# Shaping an antibody against a NifU domain

An aspartate on a helix offers its negative charge beside a patch of valine, isoleucine and leucine. This site belongs to the target, a NIF system FeS cluster assembly NifU C-terminal domain-containing protein from Campylobacterales.

Target: MSKEEEFKAKTLVEKINAIDQVIIDKIRDFLVKDNGDLDLVHVEEKNDLILVYIEYQGACTSCESSGSTHTSIQNILQRMLSNDIRVLTV

Starting antibody Fv: VH: EVQLVESGGGLVQPGGSLRLSCAASGFTFSIYLMNWVRQAPGKGLEWVSWISADGGSTYYADSVKGRFTISRDNAKNSLSLQMNSLRDEDTAVYYCARLNLTTGSTGMDVWGQGTTVTVSS VL: DIQMTQSPSSVSASVGDRVTITCRASQGINKRLAWYQQKPGKAPKFLIYAASSLQSGVPSRFSGSGSGTDFTLTISSLQPEDFATYYCLQTYNDAFTFGGGTKVEIK

Computed backbone of the complex, before any changes:
């Protein structure tokens, strides 16, 4: 079973935990280098997509670099977990 | 101010029904997973149910499955618990609680003051 | 379901004492464990998240430790306002479970 198939078979809380772990392991160091941080707010499954809601924290809450950072976060989550992940800001 | 206020508690006979409500204010209700937690007199906390932010997923403790239904109305910032086929052991204070899923800080961070349900002949 | 076994069920202690409370999970839950304080007639207060991180406003005499199955809440020097009941909560899977609680009483 592929990594993506294993992720998609998880329950909602299991998916949240897996996404949280990728943020801790792969994303947070990236954000610290840009003087930012993020909070995972919630995860929803809708229209065959996995919607990951985040809230930016720290110096980047009003900064224009969030667009490039947003794309990088989405690409990391898609690569590690599922191509069906879409990252949304709150 | 972030606030949750429960209502709808009361005295009910075994086998009866009751609907609890929780009014949310001071935060974006529609993006938080919400919970009901109960506490029988002199006893510990018991998680009852949660509902996802969009209402698409729910989960129940085994003790209430098939009898209780959690729901939410994001347009009205309200959470509800429909309780059917009530039993003596359902007597408790019922709290609604917001689950924060923030990376590394998962927990029920905002609680209401509770509403009391008494199931008695 | 993941069972959370909390011990002791109660402890009698004096102001200034070191108090230790434990939770044991029936399976590994990584660090998906929270601690709550509850006083009579009040809603629970969120103390510790991720097993060891203090919630904002929580005094530094509270500390948490553990990962996997064995978790500990410690109050290094008990104060009068710390007499309360303490609960752990796991959020590792869909069926959240509280521990049975530990009542900290005046000796």
């Amino acid at each position: 079973m592929s990594k993506e198939e294993e992720f998609k078979a998880k329950t909602l809380v299991e998916k949240i935990n897996a996404i949280d772990q990728v943020i801790i392991d792969k994303i947070r160091d990236f954000l610290v280098k840009d003087n930012g941080d993020l909070d995972l707010v919630h995860v929803e499954e809708k229209n065959d997509l996995i919607l990951v809601y985040i809230e930016y924290q720290g110096a980047c809450t009003s900064c224009e670099s969030s667009g490039s950072t947003h794309t990088s976060i989405q690409n990391i989550l898609q690569r590690m977990l599922s191509n069906d992940i879409r990252v949304l800001t709150v | 101010e972030v606030q949750l206020v429960e209502s709808g508690g009361g005295l009910v006979q075994p086998g009866g029904s009751l609907r609890l409500s929780c009014a949310a204010s001071g935060f974006t209700f529609s993006i938080y997973l919400m919970n009901w937690v109960r506490q029988a007199p002199g006893k510990g906390l018991e998680w009852v149910s949660w509902i996802s932010a969009d209402g698409g997923s729910t989960y129940y403790a085994d003790s209430v499955k098939g009898r209780f239904t959690i729901s939410r109305d994001n347009a009205k910032n309200s959470l509800s618990l429909q309780m059917n086929s009530l039993r003596d052991e359902d007597t408790a204070v019922y709290y609604c609680a917001r689950l924060n899923l923030t990376t590394g800080s998962t927990g029920m961070d905002v609680w209401g003051q509770g509403t009391t349900v008494t199931v008695s002949s | 379901d993941i069972q959370m076994t909390q011990s002791p069920s109660s402890v009698s202690a004096s102001v200034g004492d070191r108090v230790t409370i434990t939770c044991r999970a029936s399976q590994g839950i990584n660090k998906r464990l929270a601690w709550y304080q509850q006083k009579p007639g009040k809603a629970p207060k969120f103390l510790i998240y991720a097993a060891s991180s203090l919630q904002s406003g929580v005094p530094s005499r509270f500390s948490g430790s553990g990962s996997g199955t064995d978790f500990t809440l410690t109050i290094s020097s008990l104060q009068p306002e710390d007499f309360a009941t303490y609960y752990c909560l796991q959020t590792y899977n869909d069926a959240f479970t509280f521990g049975g609680g530990t009542k900290v009483e005046i000796k």

Every structure and outcome here is computed, and none is measured. Numbering is sequential along each chain. Binder residues are marked heavy or light, and all others are the target's.

Initially, light R32 forms a salt bridge with that aspartate, D20, while heavy W50 and light F96 rest against V13. Each trial alters the template, the best design so far, which is replaced only where stated.

## Trial 1

Are heavy L to I at position 101 and T to N at position 102 together enhancing, neutral or detrimental for affinity?

Prediction: Enhancing, and both join the template. Heavy I101 keeps I16 and H42 and adds V41. Heavy N102 hydrogen-bonds to D39 and, backbone to backbone, to L40, residues the threonine only grazes. Either change could improve the fit along this strand.

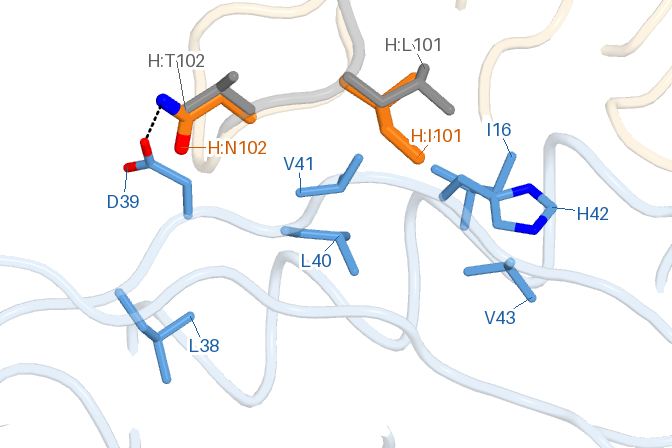
Heavy L to I at position 101 and T to N at position 102 near I16 and D39–H42, with old side chains gray, new orange and target residues blue. Only one of the repeated predictions is pictured each time, with dashes for its possible hydrogen bonds; a bond that most other predictions lack is treated as absent in the text.

## Trial 2

What's the binding outcome of heavy I to S at position 31, light Y to S at position 92 and light F to M at position 96?

Prediction: A reduction. Heavy S31 trades packing on V41 and H42 for a backbone hydrogen bond to H42, and light M96 leaves V13. Light S92 keeps its backbone bond to N17, so lost hydrophobic contact is the likelier cause.

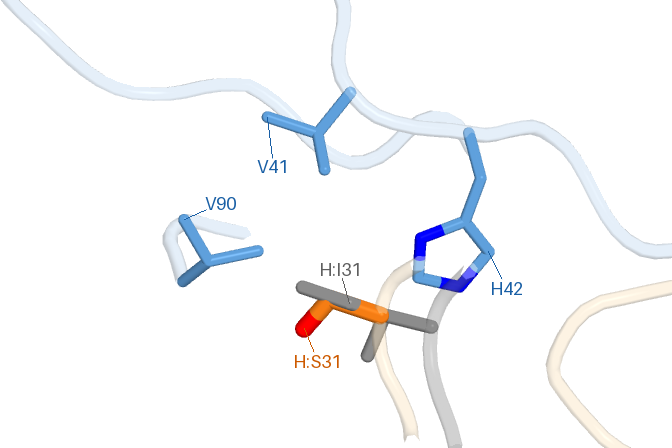
Heavy I to S at position 31 near V41 and H42.

## Trial 3

Does heavy T to M at position 106 weaken binding?

Prediction: No, binding is much stronger, and the change joins the template. Threonine has no lasting contact, whereas methionine reaches I16. Its longer nonpolar side chain probably covers the hydrophobic patch better, outweighing light R32's lost packing on D20.

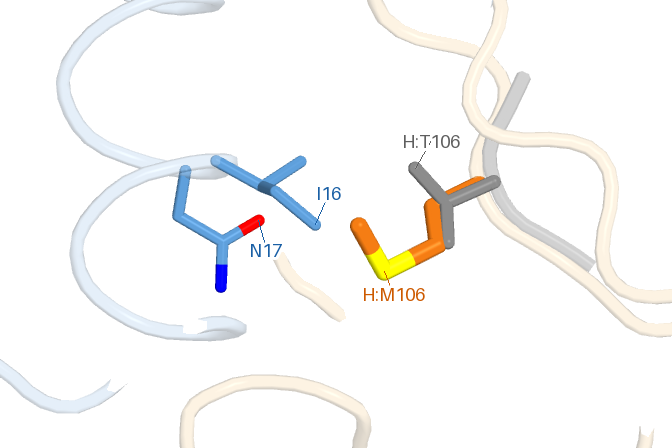
Heavy T to M at position 106 near I16 and N17.

## Trial 4

Is heavy W to Y at position 50 enhancing, neutral or detrimental?

Prediction: Neutral. The smaller ring gives up L12 but still meets V13, suggesting that the L12 contact is dispensable.

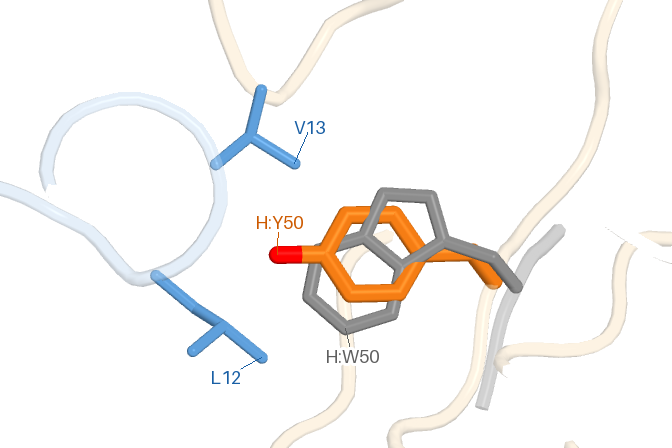
Heavy W to Y at position 50 near L12 and V13.

## Trial 5

What's the binding outcome of heavy G to Y at position 104, light R to T at position 32 and light D to S at position 94?

Prediction: A large reduction. D20 loses both its backbone bond from heavy G104 and its salt bridge. Heavy Y104 touches I24 instead, and light S94 holds T11 but releases V13. Any of these losses may contribute.

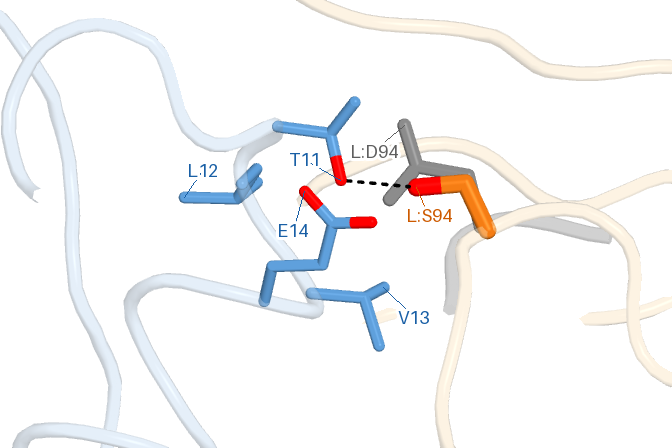
Light D to S at position 94 near T11 and V13.

## Trial 6

Do heavy S to G at position 105 and light N to S at position 30 weaken binding?

Prediction: No, binding is about the same. Heavy G105 only skims D20, and light position 30 brushes Q21 either way, as befits peripheral positions.

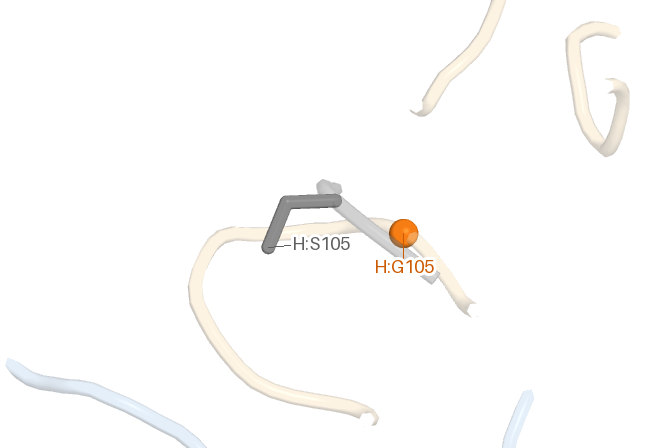
Heavy S to G at position 105, with no target residue near enough to draw.

## Trial 7

Is heavy T to F at position 103 enhancing, neutral or detrimental?

Prediction: Detrimental. Threonine hydrogen-bonds to R28 and the L40 backbone. Phenylalanine loses both bonds while gaining contact with L38 and D39 and a backbone bond to D20. A small hydroxyl-bearing side chain seems to fit better.

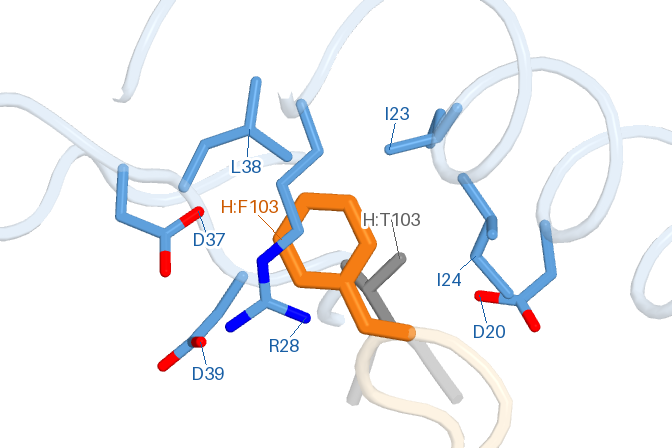
Heavy T to F at position 103 near D20, R28 and D39.

## Trial 8

What's the binding outcome of heavy S to I at position 52, N to H at position 102 and G to R at position 104?

Prediction: A large reduction. In the template, heavy S52 grazes L12, heavy N102 meets D39 and heavy G104 bonds to D20. The variant cannot be placed reliably, so its contacts offer no explanation.

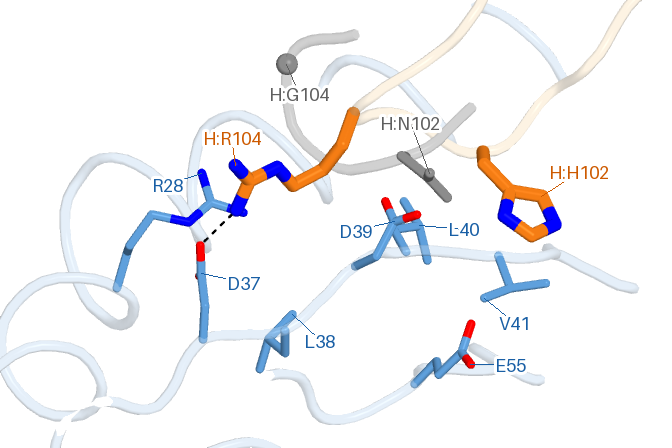
Heavy N to H at position 102 and G to R at position 104 near R28 and D39.

## Trial 9

Do heavy N to K at position 100 and light D to A at position 94 weaken binding?

Prediction: Yes, binding is weaker. Light A94 still touches T11 but loses the hydrogen bonds to T11 and the V13 backbone. Heavy position 100 has no stable contact either way, yet its loop neighbours lose packing on H42, D39 and I23. Either change could be responsible.

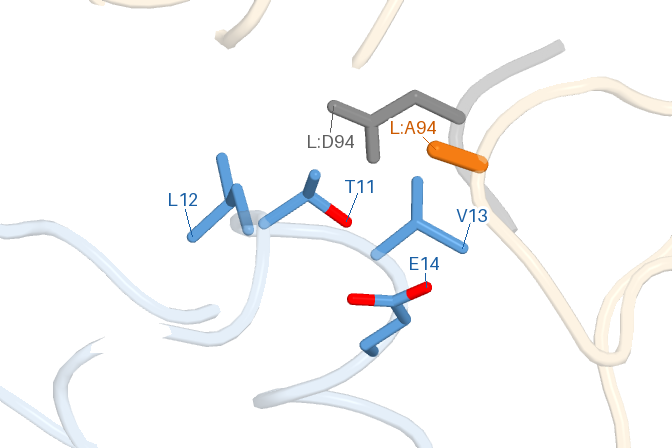
Light D to A at position 94 near T11 and V13.

## Trial 10

Are heavy N to T at position 102 and light R to K at position 32 together enhancing, neutral or detrimental?

Prediction: Neutral. Heavy T102 still meets D39. Light K32 loses hydrogen bonds to N17 and Q21, but its positive charge preserves the D20 salt bridge.

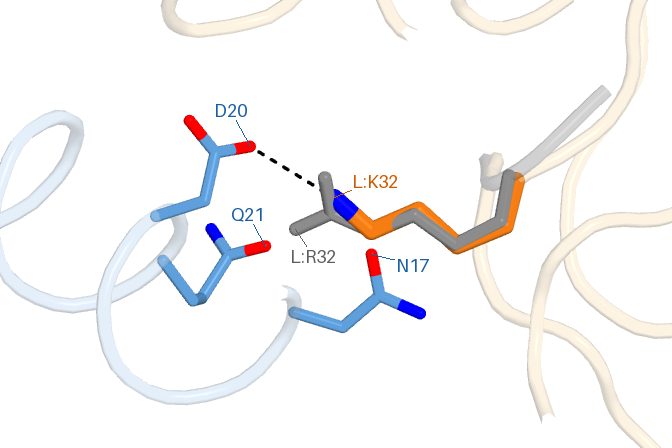
Light R to K at position 32 near N17, D20 and Q21.

## Trial 11

What's the binding outcome of light R to N at position 32 and Y to D at position 92?

Prediction: No meaningful shift. The D20 salt bridge disappears, light D92 keeps the backbone bond to N17, and light N93 gains contact with E14. The bridge appears dispensable here, though the contacts do not clearly say why.

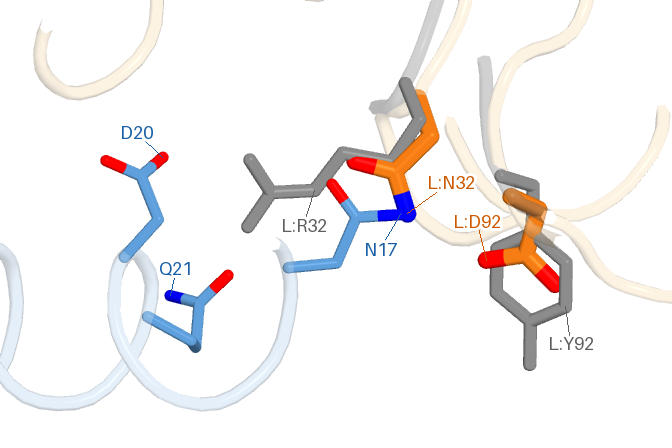
Light R to N at position 32 and Y to D at position 92 near N17 and D20.

## Trial 12

Does light D to Q at position 94 weaken binding?

Prediction: Yes, binding is much weaker. Glutamine touches T11 but loses both hydrogen bonds and the V13 packing. Aspartate is well suited to capping exposed backbone at a helix's start, and the longer, neutral glutamine probably fits there poorly.

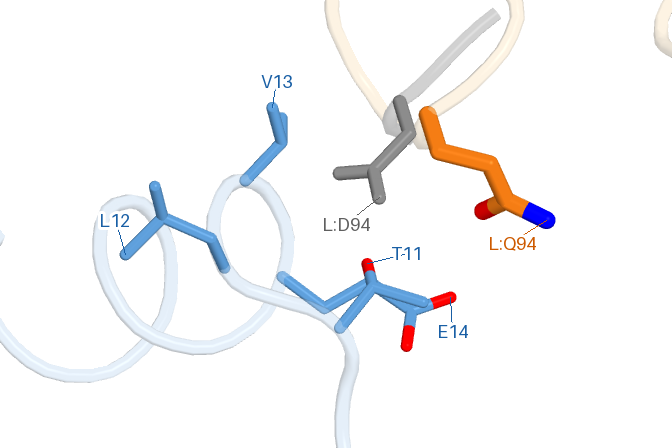
Light D to Q at position 94 near T11 and V13.

## Trial 13

Is heavy G to Q at position 104 enhancing, neutral or detrimental?

Prediction: Detrimental. Contact with I24 replaces the backbone bond to D20. Glycine's flexibility may permit the loop shape that this bond needs.

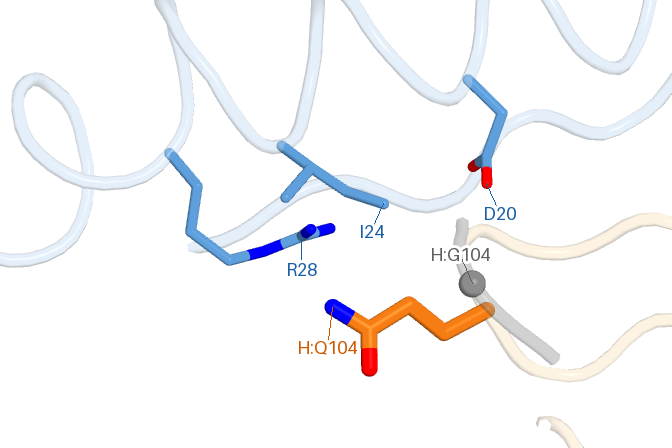
Heavy G to Q at position 104 near D20 and I24.

## Trial 14

What's the binding outcome of light R to L at position 32 and D to M at position 94?

Prediction: A large reduction. Nonpolar side chains replace the polar partners of N17, D20, Q21 and T11. That mismatch is a plausible cause, but no dependable structure is available to show it.

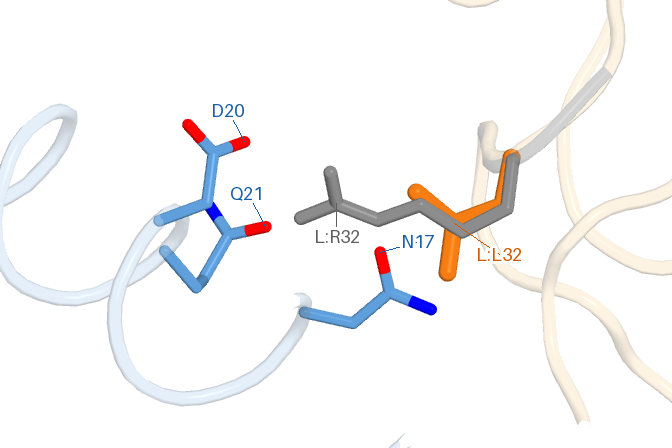
Light R to L at position 32, overlaid on the template's pose near N17 and D20.

## Trial 15

Do heavy N to M at position 102 and light D to N at position 94 weaken binding?

Prediction: Yes, binding is much weaker. Heavy M102 still meets D39, and light N94 retains the aspartate's bonds and packing. The contacts leave this drop unexplained.

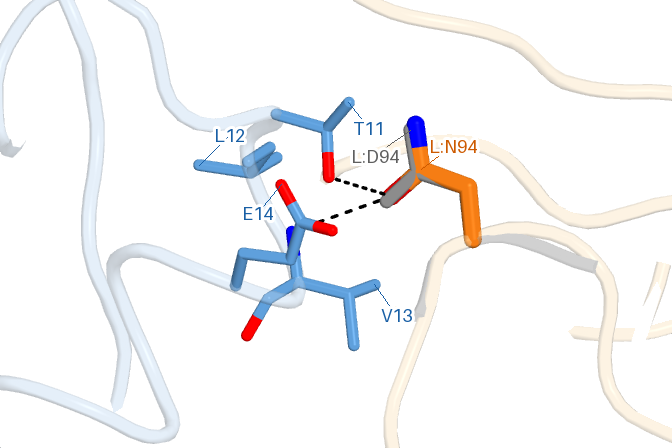
Light D to N at position 94 near T11 and V13.

## Trial 16

Are heavy A to G at position 53, light N to S at position 30 and light D to A at position 94 together enhancing, neutral or detrimental?

Prediction: Enhancing, and all three join the template. Heavy G53 leaves H42 and light A94 keeps only its T11 packing, while heavy Y59 newly reaches T11. With more contacts lost than gained, the improvement is hard to explain. The same alanine appears in trial 9, so the accompanying changes evidently matter.

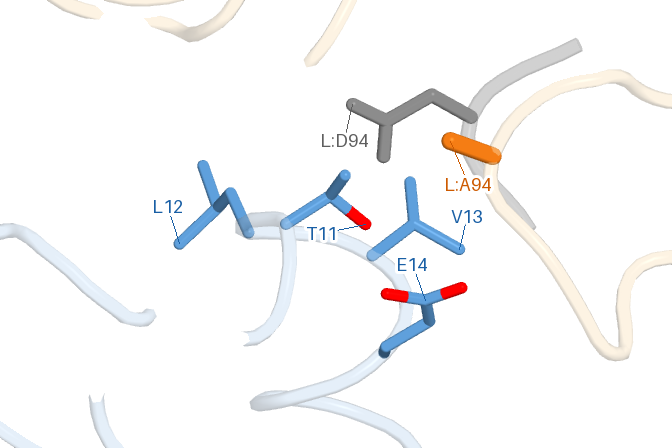
Light D to A at position 94 near T11 and V13.

## What the target wants

Trial 16 gives the best design, predicted to bind far better than the start: VH: EVQLVESGGGLVQPGGSLRLSCAASGFTFSIYLMNWVRQAPGKGLEWVSWISGDGGSTYYADSVKGRFTISRDNAKNSLSLQMNSLRDEDTAVYYCARLNINTGSMGMDVWGQGTTVTVSS VL: DIQMTQSPSSVSASVGDRVTITCRASQGISKRLAWYQQKPGKAPKFLIYAASSLQSGVPSRFSGSGSGTDFTLTISSLQPEDFATYYCLQTYNAAFTFGGGTKVEIK

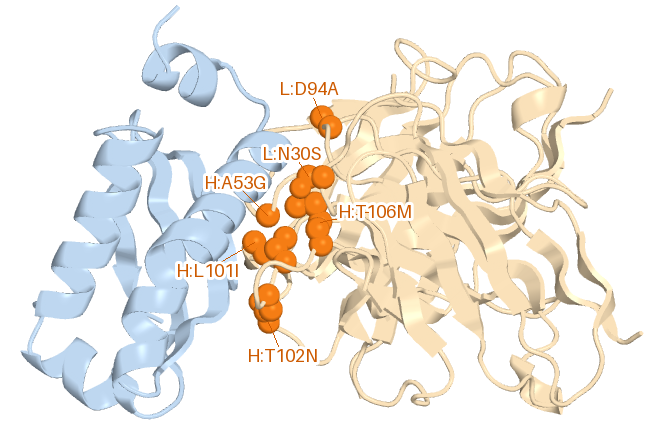
The final complex, with the target pale blue, the binder pale orange and changed side chains as orange spheres.

The predictions favor hydrophobic cover over V13, I16 and the strand around V41. Heavy M106 gives the clearest gain, and works alongside heavy I101, light F96 and an aromatic ring at heavy position 50.

Near D20 and R28, they favor glycine at heavy position 104 and small, polar threonine at heavy position 103, with bulk best avoided at both. N17 takes backbone bonds from light T91 and Y92. Light R32 pairs with D20, although lysine and asparagine are each tolerated in combination with another change.

At light position 94, the predictions favor aspartate, or alanine in its final context. Avoid glutamine there, and be wary of serine, asparagine and methionine, which appear only in combinations predicted to bind much more weakly.